The target was a DNA-binding response regulator from Kibdelosporangium, possibly a single domain of it.

Target sequence: MNIVLADSHPIVRCGLKAMLAMAGGINVVADVDSGDAANTAIALHRPDILVIEVGELPAVRSVKDTAVIVFTTRDDEHAIRSAIQAGVRGYILKTADDTDIVRAIRSVAAGELIFGRPVAARLAGVFQPIEQPFATLTSRQRQVADLVAGGLGNNAIATRLGLTPKTVRNHISQILTTLGLPTRAELRRVAS

Starting minibinder: SEELRELLARFRSFRERVRREPLNQAMYMEFAKLQYRAMLIHVALGGNATEEDEELLREIMEISDELQPIFDRWAEEERRRQ

Predicted starting complex, target first:
């Protein structure tokens, strides 16, 4: 998969490229120092993912086929809310374990939303409890979400709904995307 | 910071090994780990970096920039042999 990195600090771009090279299977097609430069690199390279410092995010124009992951030191509620409202698919702290950004890149490429654990705690404060927590979901999505909230595993959900486990996993990914939630565990928390 | 002084010494020692020894996968991985460690220390310092810290990071990055093309060429040659 192809990615673009955007961060104003050369040492961050260098260190992240090095870590991604160690992981394998991830090709950094450009690294740039601003959101404006990221727009140019996205147009030229059509990457699968943009990894960007949150401070550079406002300059980035939305591109349908490029997912955005924020990689930042900022963990304040305002930065996280702004990034979610911009439609980012991941928010990872630079202080996180070295495997978290690699997992995030791979999971987002697979269609998942990924937020690190400290960010997930902030997300609980960003989303207000809703009276009908699954109101934005389709009927099938609500059925799956209710069973996840009840603690059922994917095989049990598949059996109960007459689906395959693969189809259940795809529904859960879509539910997390629709609700703006980072993990299955957060889906259970929101529903309770 | 003492961590940056130690890291700079490791970069200098590693640069000397690169000059004397044929490159291999273990050295390529060692280079990447040194570069990643530099990023982690930079992030940990945040806005609290002293002038000495910034000078140490500059020297580390100079060595990193010197070595990067050497390892890029080595990695390209390794891919062609496979």
């Amino acid at each position: 998969m192809n990615i673009v990195l955007a961060d104003s600090h050369p040492i961050v771009r260098c260190g992240l490229k090095a870590m991604l090279a160690m992981a394998g299977g991830i090709n950094v097609v450009a690294d740039v120092d601003s959101g404006d430069a990221a727009n140019t690199a996205i147009a030229l390279h059509r990457p699968d993912i943009l990894v960007i410092e949150v401070g550079e995010l406002p300059a980035v124009r939305s591109v349908k086929d490029t997912a955005v992951i924020v990689f930042t030191t900022r963990d304040d509620e305002h930065a996280i809310r702004s990034a979610i409202q911009a439609g980012v698919r991941g928010y990872i702290l630079k202080t996180a374990d070295d495997t978290d950004i690699v997992r995030a890149i791979r999971s987002v490429a697979a269609g998942e939303l990924i937020f690190g654990r400290p960010v997930a705690a902030r997300l609980a404060g960003v989303f207000q409890p809703i009276e009908q927590p699954f109101a934005t979901l389709t009927s099938r999505q609500r059925q799956v979400a209710d069973l996840v909230a009840g603690g059922l595993g994917n095989n049990a959900i598949a059996t109960r709904l007459g689906l395959t486990p693969k189809t259940v996993r795809n529904h859960i990914s879509q539910i997390l995307t629709t609700l703006g939630l980072p993990t299955r565990a957060e889906l259970r928390r929101v529903a309770s | 910071s003492e961590e940056l002084r130690e890291l700079l010494a490791r970069f200098r020692s590693f640069r000397e090994r690169v000059r004397r020894e044929p490159l291999n996968q273990a050295m390529y991985m060692e280079f990447a780990k040194l570069q990643y460690r530099a990023m982690l220390i930079h992030v940990a310092l945040g806005g609290n970096a002293t002038e000495e810290d910034e000078e140490l990071l500059r020297e580390i990055m100079e060595i990193s920039d010197e070595l990067q093309p050497i390892f890029d060429r080595w990695a390209e040659e390794e891919r062609r042999r496979q």

All structures and binding effects described here were computed, not measured.

The first step combined Lys33Trp/Met61Ile. The binder's Lys33, on helix 2, had rested on target Met22, and its Met61, on helix 3, on target Ile11 and Cys14. The pair was predicted to impair binding severely, leaving the starting design as the running best. No reliable bound arrangement emerged, so neither swap could be singled out.

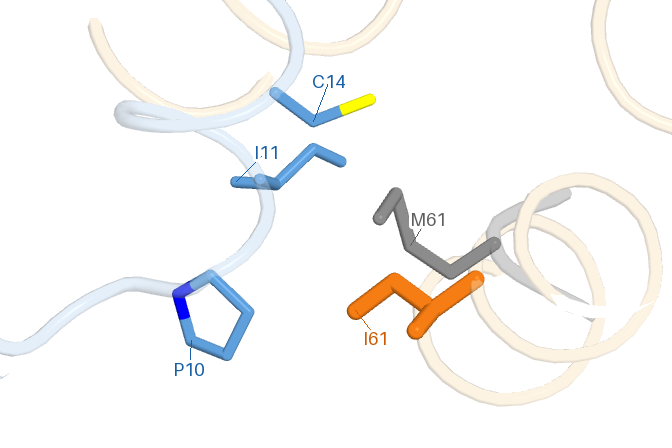
Met61Ile beside target Pro10, Ile11 and Cys14, with the old side chain gray, the new one orange and target residues blue. These views use one predicted model apiece and draw its polar contacts as dashes; a bond that most other predictions lack is treated as absent in the text.

Step 2 was His42Phe, on helix 2, where the histidine had touched only target Ile11. This was predicted to improve binding and became the running best. Phe42 reached target His9 and Val12 as well as Ile11, and its larger, nonpolar ring probably covered this mostly hydrophobic patch better.

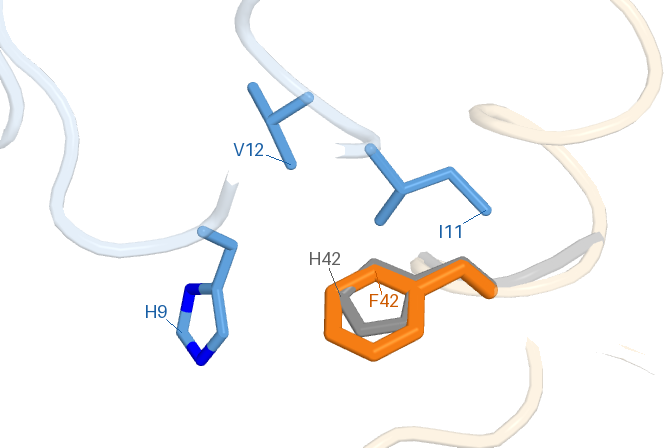
His42Phe with target His9, Ile11 and Val12.

Leu40Lys replaced a helix 2 leucine that had only grazed target Lys94. Predicted binding improved, and the swap joined Phe42 in the running best. Lys40 formed hydrogen bonds to the backbone of target Lys94 and Ala96. Its long side chain ends in an amino group that can donate to a loop's exposed carbonyl oxygens, which leucine cannot do.

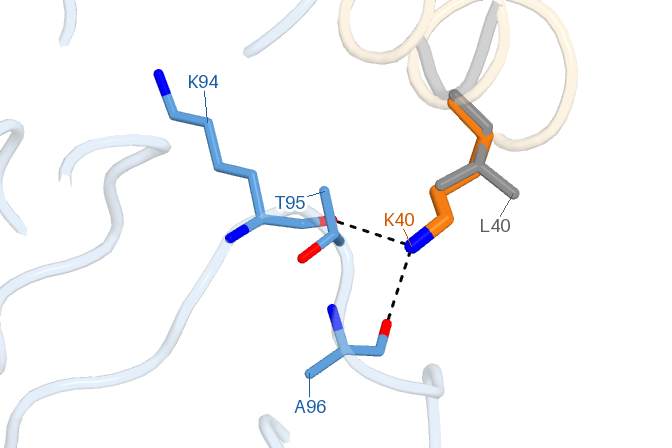
Leu40Lys with target Lys94, Thr95 and Ala96.

Step 4, Ala38Arg/Leu57Thr, changed two binder residues facing target Ile11: Ala38 had packed against it from helix 2, and Leu57 had brushed it from helix 3. The swaps were predicted to impair binding greatly and were dropped. Arg38 still touched Ile11, but Thr57 made no lasting contact. Binder Gln35, Met39 and Met61 also lost target Ala18, Leu16 and Ile11, respectively. More polar surroundings may have unsettled the packing around Ile11.

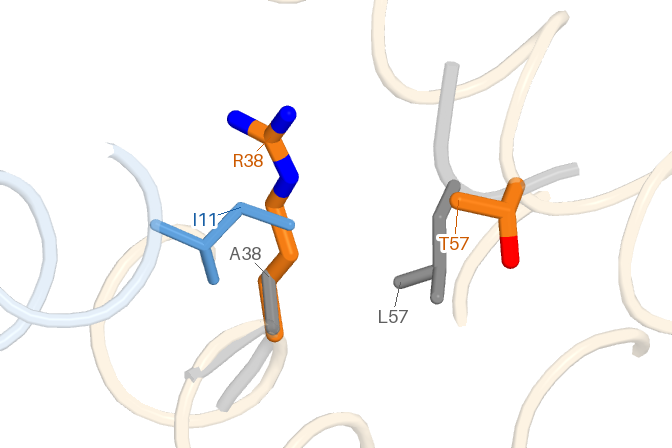
Ala38Arg/Leu57Thr with target Ile11.

Glu76Ala altered a helix 3 residue with no persistent target contact. Predicted binding was essentially unchanged, and the swap was not kept. The alanine was equally out of contact, so the lost charge apparently mattered little.

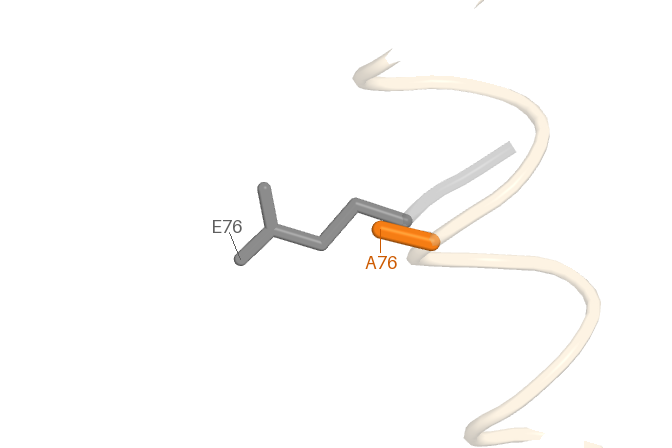
Glu76Ala, with no target residue near enough to draw.

In step 6, Ala38Val/Phe42Leu replaced the alanine on target Ile11 and the ring covering target His9, Ile11 and Val12. A large impairment of binding was predicted, and the running best stood. The complex could not be modelled with confidence. Losing the flat ring could have contributed, as could valine's poor fit to helices.

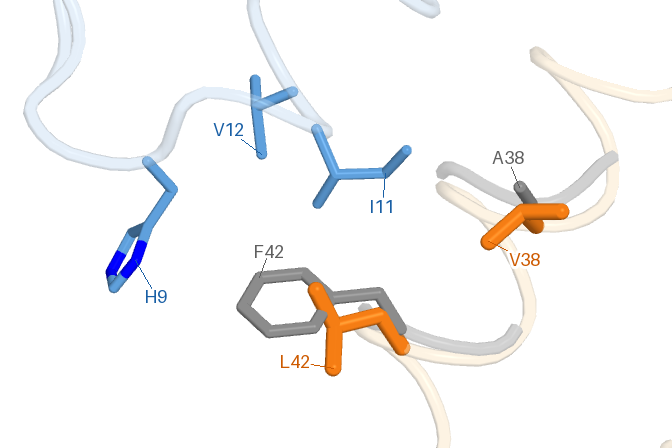
Ala38Val/Phe42Leu with target His9, Ile11 and Val12.

Next came Lys33Leu/Lys40Val, exchanging the lysine on target Met22 and the one bonded to the backbone of target Lys94 and Ala96. The combination was predicted to impair binding sharply and was set aside. Leu33 kept the Met22 contact, whereas Val40 had no stable partner. The missing hydrogen bonds were a plausible part of the cost.

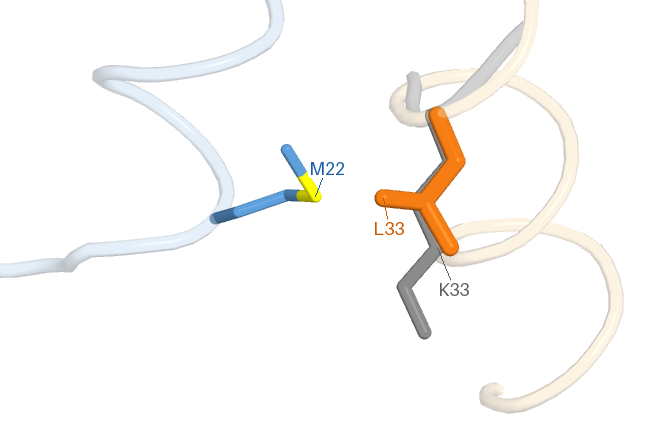
Lys33Leu with target Met22.

Tyr36Asn/Lys40Leu removed a helix 2 ring that had lain against target Met19 and Asp98, along with the lysine that held the target loop. Binding was predicted to be much weaker, so neither swap was retained. Asn36 only skimmed target Gly15 and Met19, and Leu40 did not stay in contact. The design had given up both a broad packing surface and a hydrogen-bond donor, and either loss could have mattered.

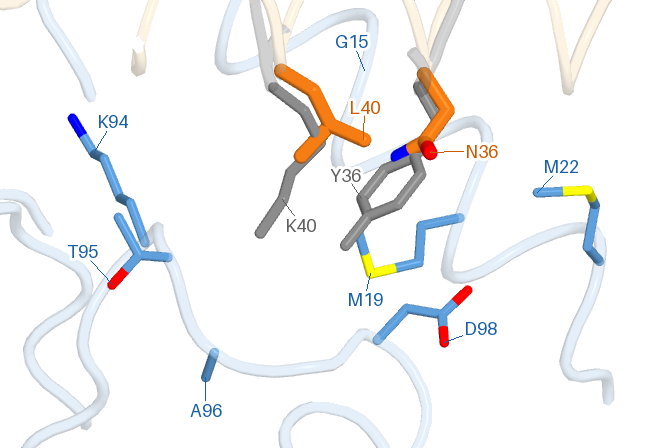
Tyr36Asn/Lys40Leu with target Gly15, Met19, Met22, Lys94 to Ala96 and Asp98.

Step 9 tried Lys33Trp/Ala38Met, at positions that had touched target Met22 and Ile11, respectively. Predicted binding stayed about level, and the running best was unchanged. Trp33 lay on Met22, and Met38 reached target Cys14 as well as Ile11. Binder Tyr36 gained a hydrogen bond to the backbone of target Asp98, and binder Leu57 packed against Ile11, yet these extra contacts brought no net benefit. Since Trp33 was tolerated here, Met61Ile became the likelier cause in step 1, although the surrounding sequence differed.

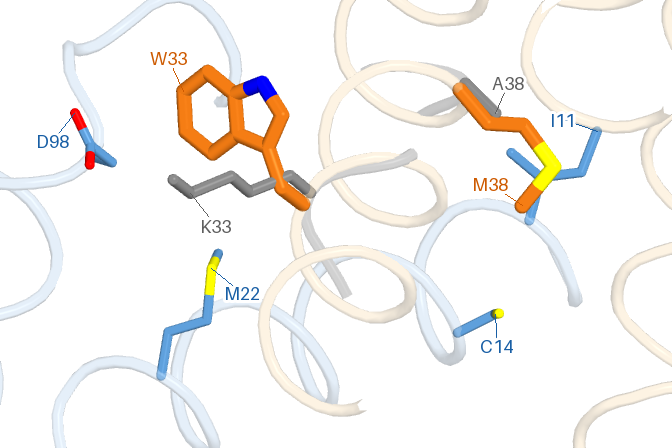
Lys33Trp/Ala38Met with target Ile11, Cys14, Met22 and Asp98.

Lys40Val was then tried alone, replacing the donor to the backbone of target Lys94 and Ala96. It was predicted to impair binding, and the lysine stayed. Val40 made no sustained contact, and neighbouring Met39 lost target Leu16. Like leucine, valine offered the loop no side-chain hydrogen bond. The drop was smaller than in step 7, suggesting that Lys33Leu had added to that loss.

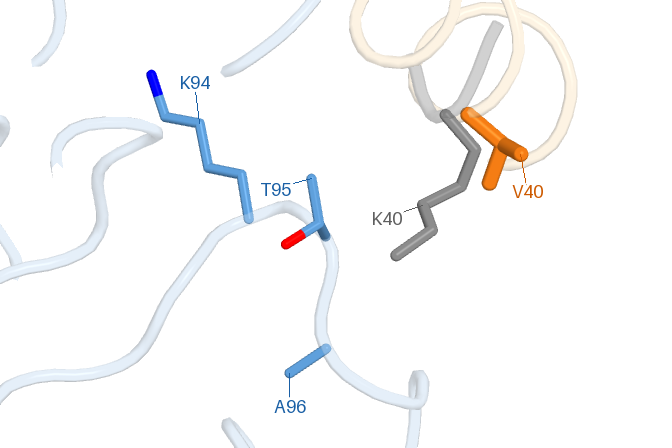
Lys40Val with target Lys94, Thr95 and Ala96.

Step 11 was Val43His/Ser64Leu. Val43, on helix 2, had packed against target Lys94, while Ser64, on helix 3, had lightly touched target Cys14. The prediction was for severely impaired binding, and both swaps were discarded. There was no dependable model of the complex. Each swap added bulk, so crowding was possible at either site.

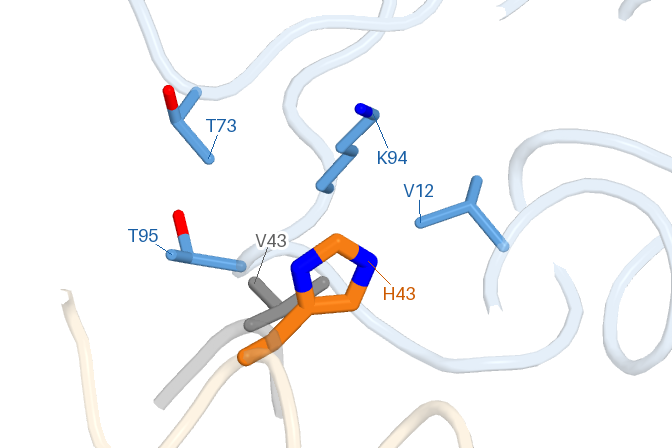
Val43His with target Val12, Thr73, Lys94 and Thr95.

Gln35Leu/Ala38Pro changed the helix 2 glutamine lying on target Cys14 and Ala18, and the alanine on target Ile11. Predicted binding fell steeply, and the running best held. Both new residues kept those partners, but binder Met39 lost target Leu16. Proline lacks the backbone hydrogen that a helix needs and may have distorted helix 2, though its effect was not isolated.

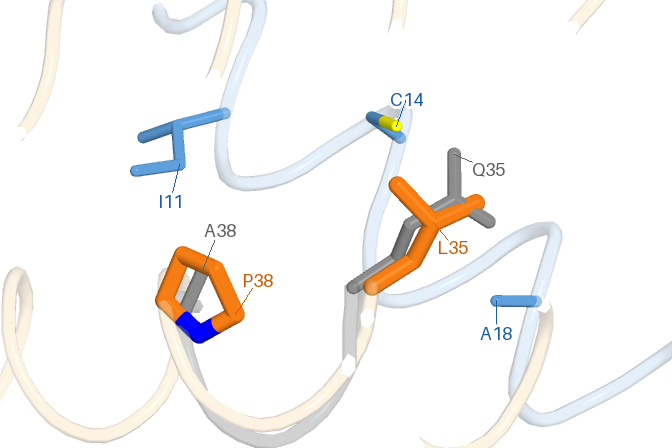
Gln35Leu/Ala38Pro with target Ile11, Cys14 and Ala18.

In step 13, Lys33Ile/Tyr36His replaced the lysine against target Met22 and the tyrosine against target Met19 and Asp98. This pair was predicted to impair binding and was not adopted. Ile33 only grazed Met22. His36 touched both methionines and hydrogen-bonded to Asp98, which also formed a salt bridge with binder Lys40. The new polar contacts perhaps failed to offset a smaller, less hydrophobic ring and looser packing at position 33.

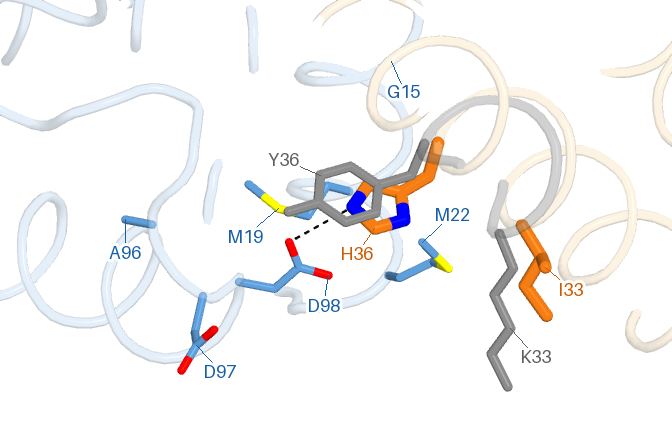
Lys33Ile/Tyr36His with target Gly15, Met19, Met22 and Ala96 to Asp98.

Met29Tyr swapped another helix 2 residue that had rested on target Met22. It made no appreciable difference to predicted binding, so the methionine remained. Tyr29 had the same partner, and the ring seemed to do much the same job as the flexible chain.

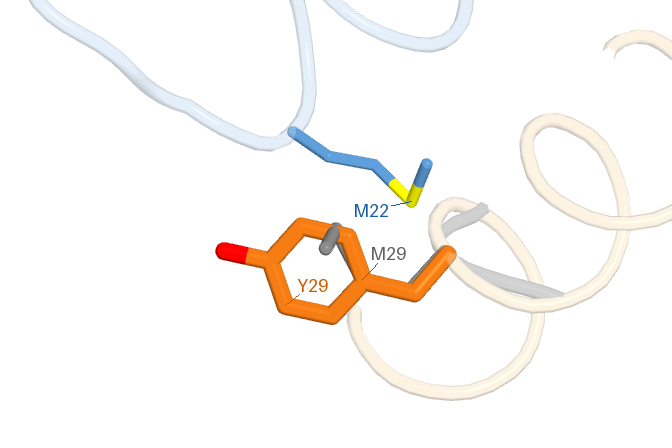
Met29Tyr with target Met22.

Step 15, Tyr36Arg/Val43Ala, exchanged the ring on target Met19 and Asp98 and the valine on target Lys94. It was predicted to impair binding heavily and was rejected. Arg36 still touched Met19, Ala43 still touched Lys94, and both Arg36 and binder Lys40 formed salt bridges with Asp98. Binder Tyr28 also gained target Met22. The contacts alone did not explain the loss, but exposed salt bridges often repay little of the cost of shedding water, and both swaps reduced hydrophobic bulk.

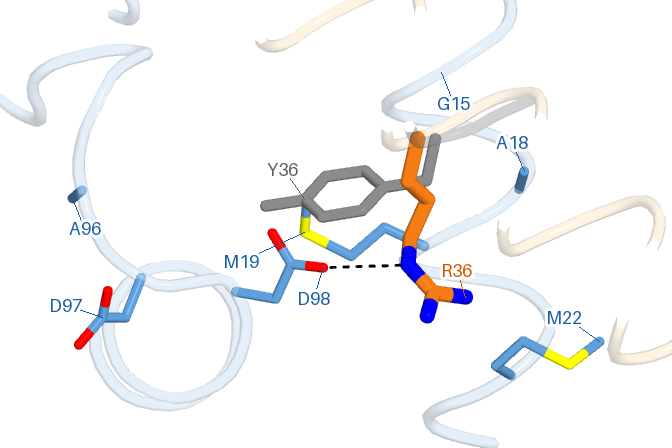
Tyr36Arg with target Gly15, Ala18, Met19, Met22 and Ala96 to Asp98.

Phe42Ile replaced just the ring over target His9, Ile11 and Val12. Binding was predicted to suffer greatly, and Phe42 was kept. No trustworthy bound structure resulted. Together with steps 2 and 6, this suggested that the site needed a broad, nonpolar ring and that hydrophobicity alone was insufficient.

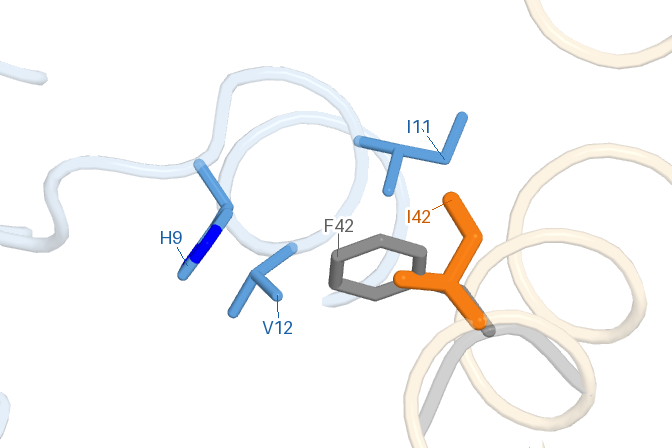
Phe42Ile with target His9, Ile11 and Val12.

Step 17 introduced Ala32Leu/Tyr36Phe on helix 2. Ala32 had touched target Ala18 and Met22, and Tyr36 target Met19 and Asp98. The pair was predicted to improve binding, and both swaps entered the running best. Leu32 added target Ala21 to the alanine's partners, while Phe36 kept those of tyrosine. Fuller nonpolar coverage of the target helix was a likely reason, though the credit could not be divided.

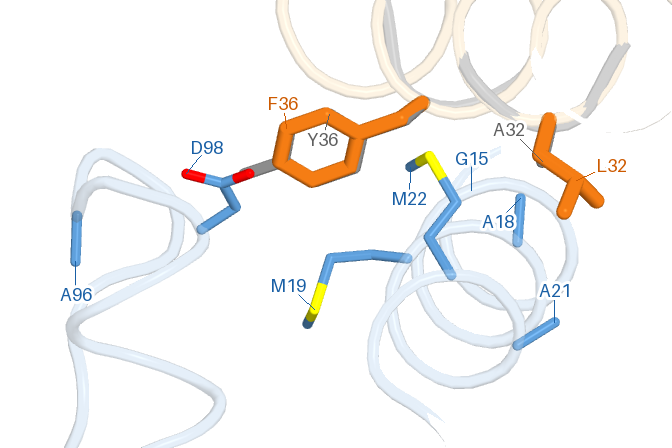
Ala32Leu/Tyr36Phe with target Gly15, Ala18, Met19, Ala21, Met22, Ala96 and Asp98.

Leu4Ala shortened a helix 1 residue that had made no regular contact with the target. Predicted binding remained about the same, and the swap was not carried forward. Ala4 also stayed off the interface, and a contact gained between binder Leu57 and target Ile11 had no evident effect.

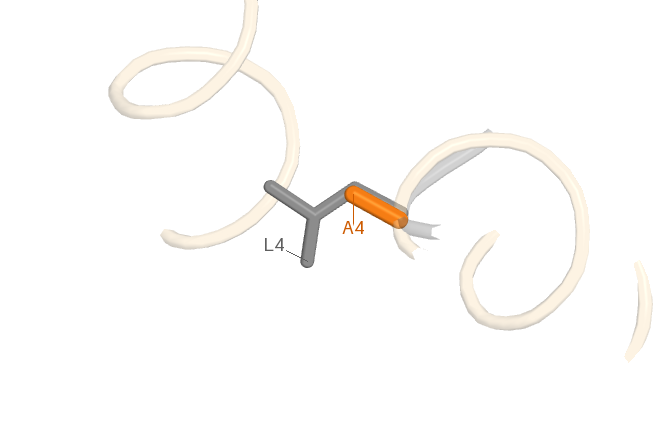
Leu4Ala, with no target residue within drawing range.

The overall best design came from step 17 and carried Ala32Leu/Tyr36Phe/Leu40Lys/His42Phe. It was predicted to bind far better than the start, with a confidently modelled interface.

Final minibinder: SEELRELLARFRSFRERVRREPLNQAMYMEFLKLQFRAMKIFVALGGNATEEDEELLREIMEISDELQPIFDRWAEEERRRQ

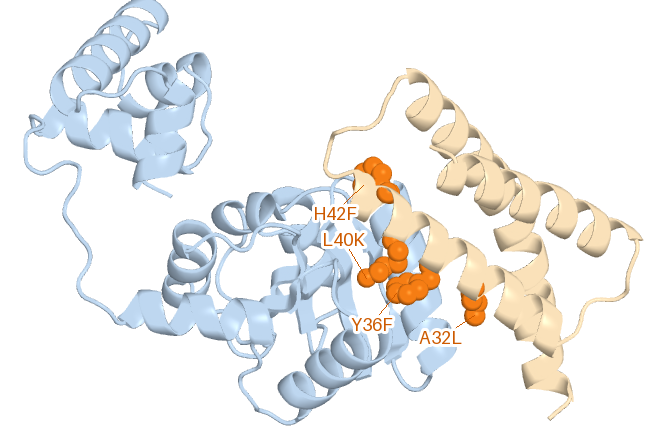
The whole final complex, with the target pale blue, the binder pale orange and side chains that differ from the start as orange spheres.

The predictions favored a binder that laid a largely nonpolar face of helix 2 along the target's stretch from His9 to Met22. Position 42 did best with phenylalanine over target His9, Ile11 and Val12. Leu32 and Phe36 were favored as a pair, covering target Ala18, Met19, Ala21 and Met22. Position 40 needed a long hydrogen-bond donor, here lysine, which reached the backbone of target Lys94, Thr95 and Ala96 in the final model. Binder Met39, never swapped, sat centrally against target Val12, Gly15, Leu16 and Phe71. Gln35, Ala38, Val43 and Met61 supplied further packing, as did Met29 and Lys33 on target Met22.

The predictions argued against isoleucine at binder position 42 and against leucine or valine at 40. Designs with asparagine, histidine or arginine at 36, or arginine, valine or proline at 38, also fared poorly, though always with a second swap. Salt bridges to target Asp98 did not rescue the designs that gained them, and extra contacts were no guarantee of better predicted binding.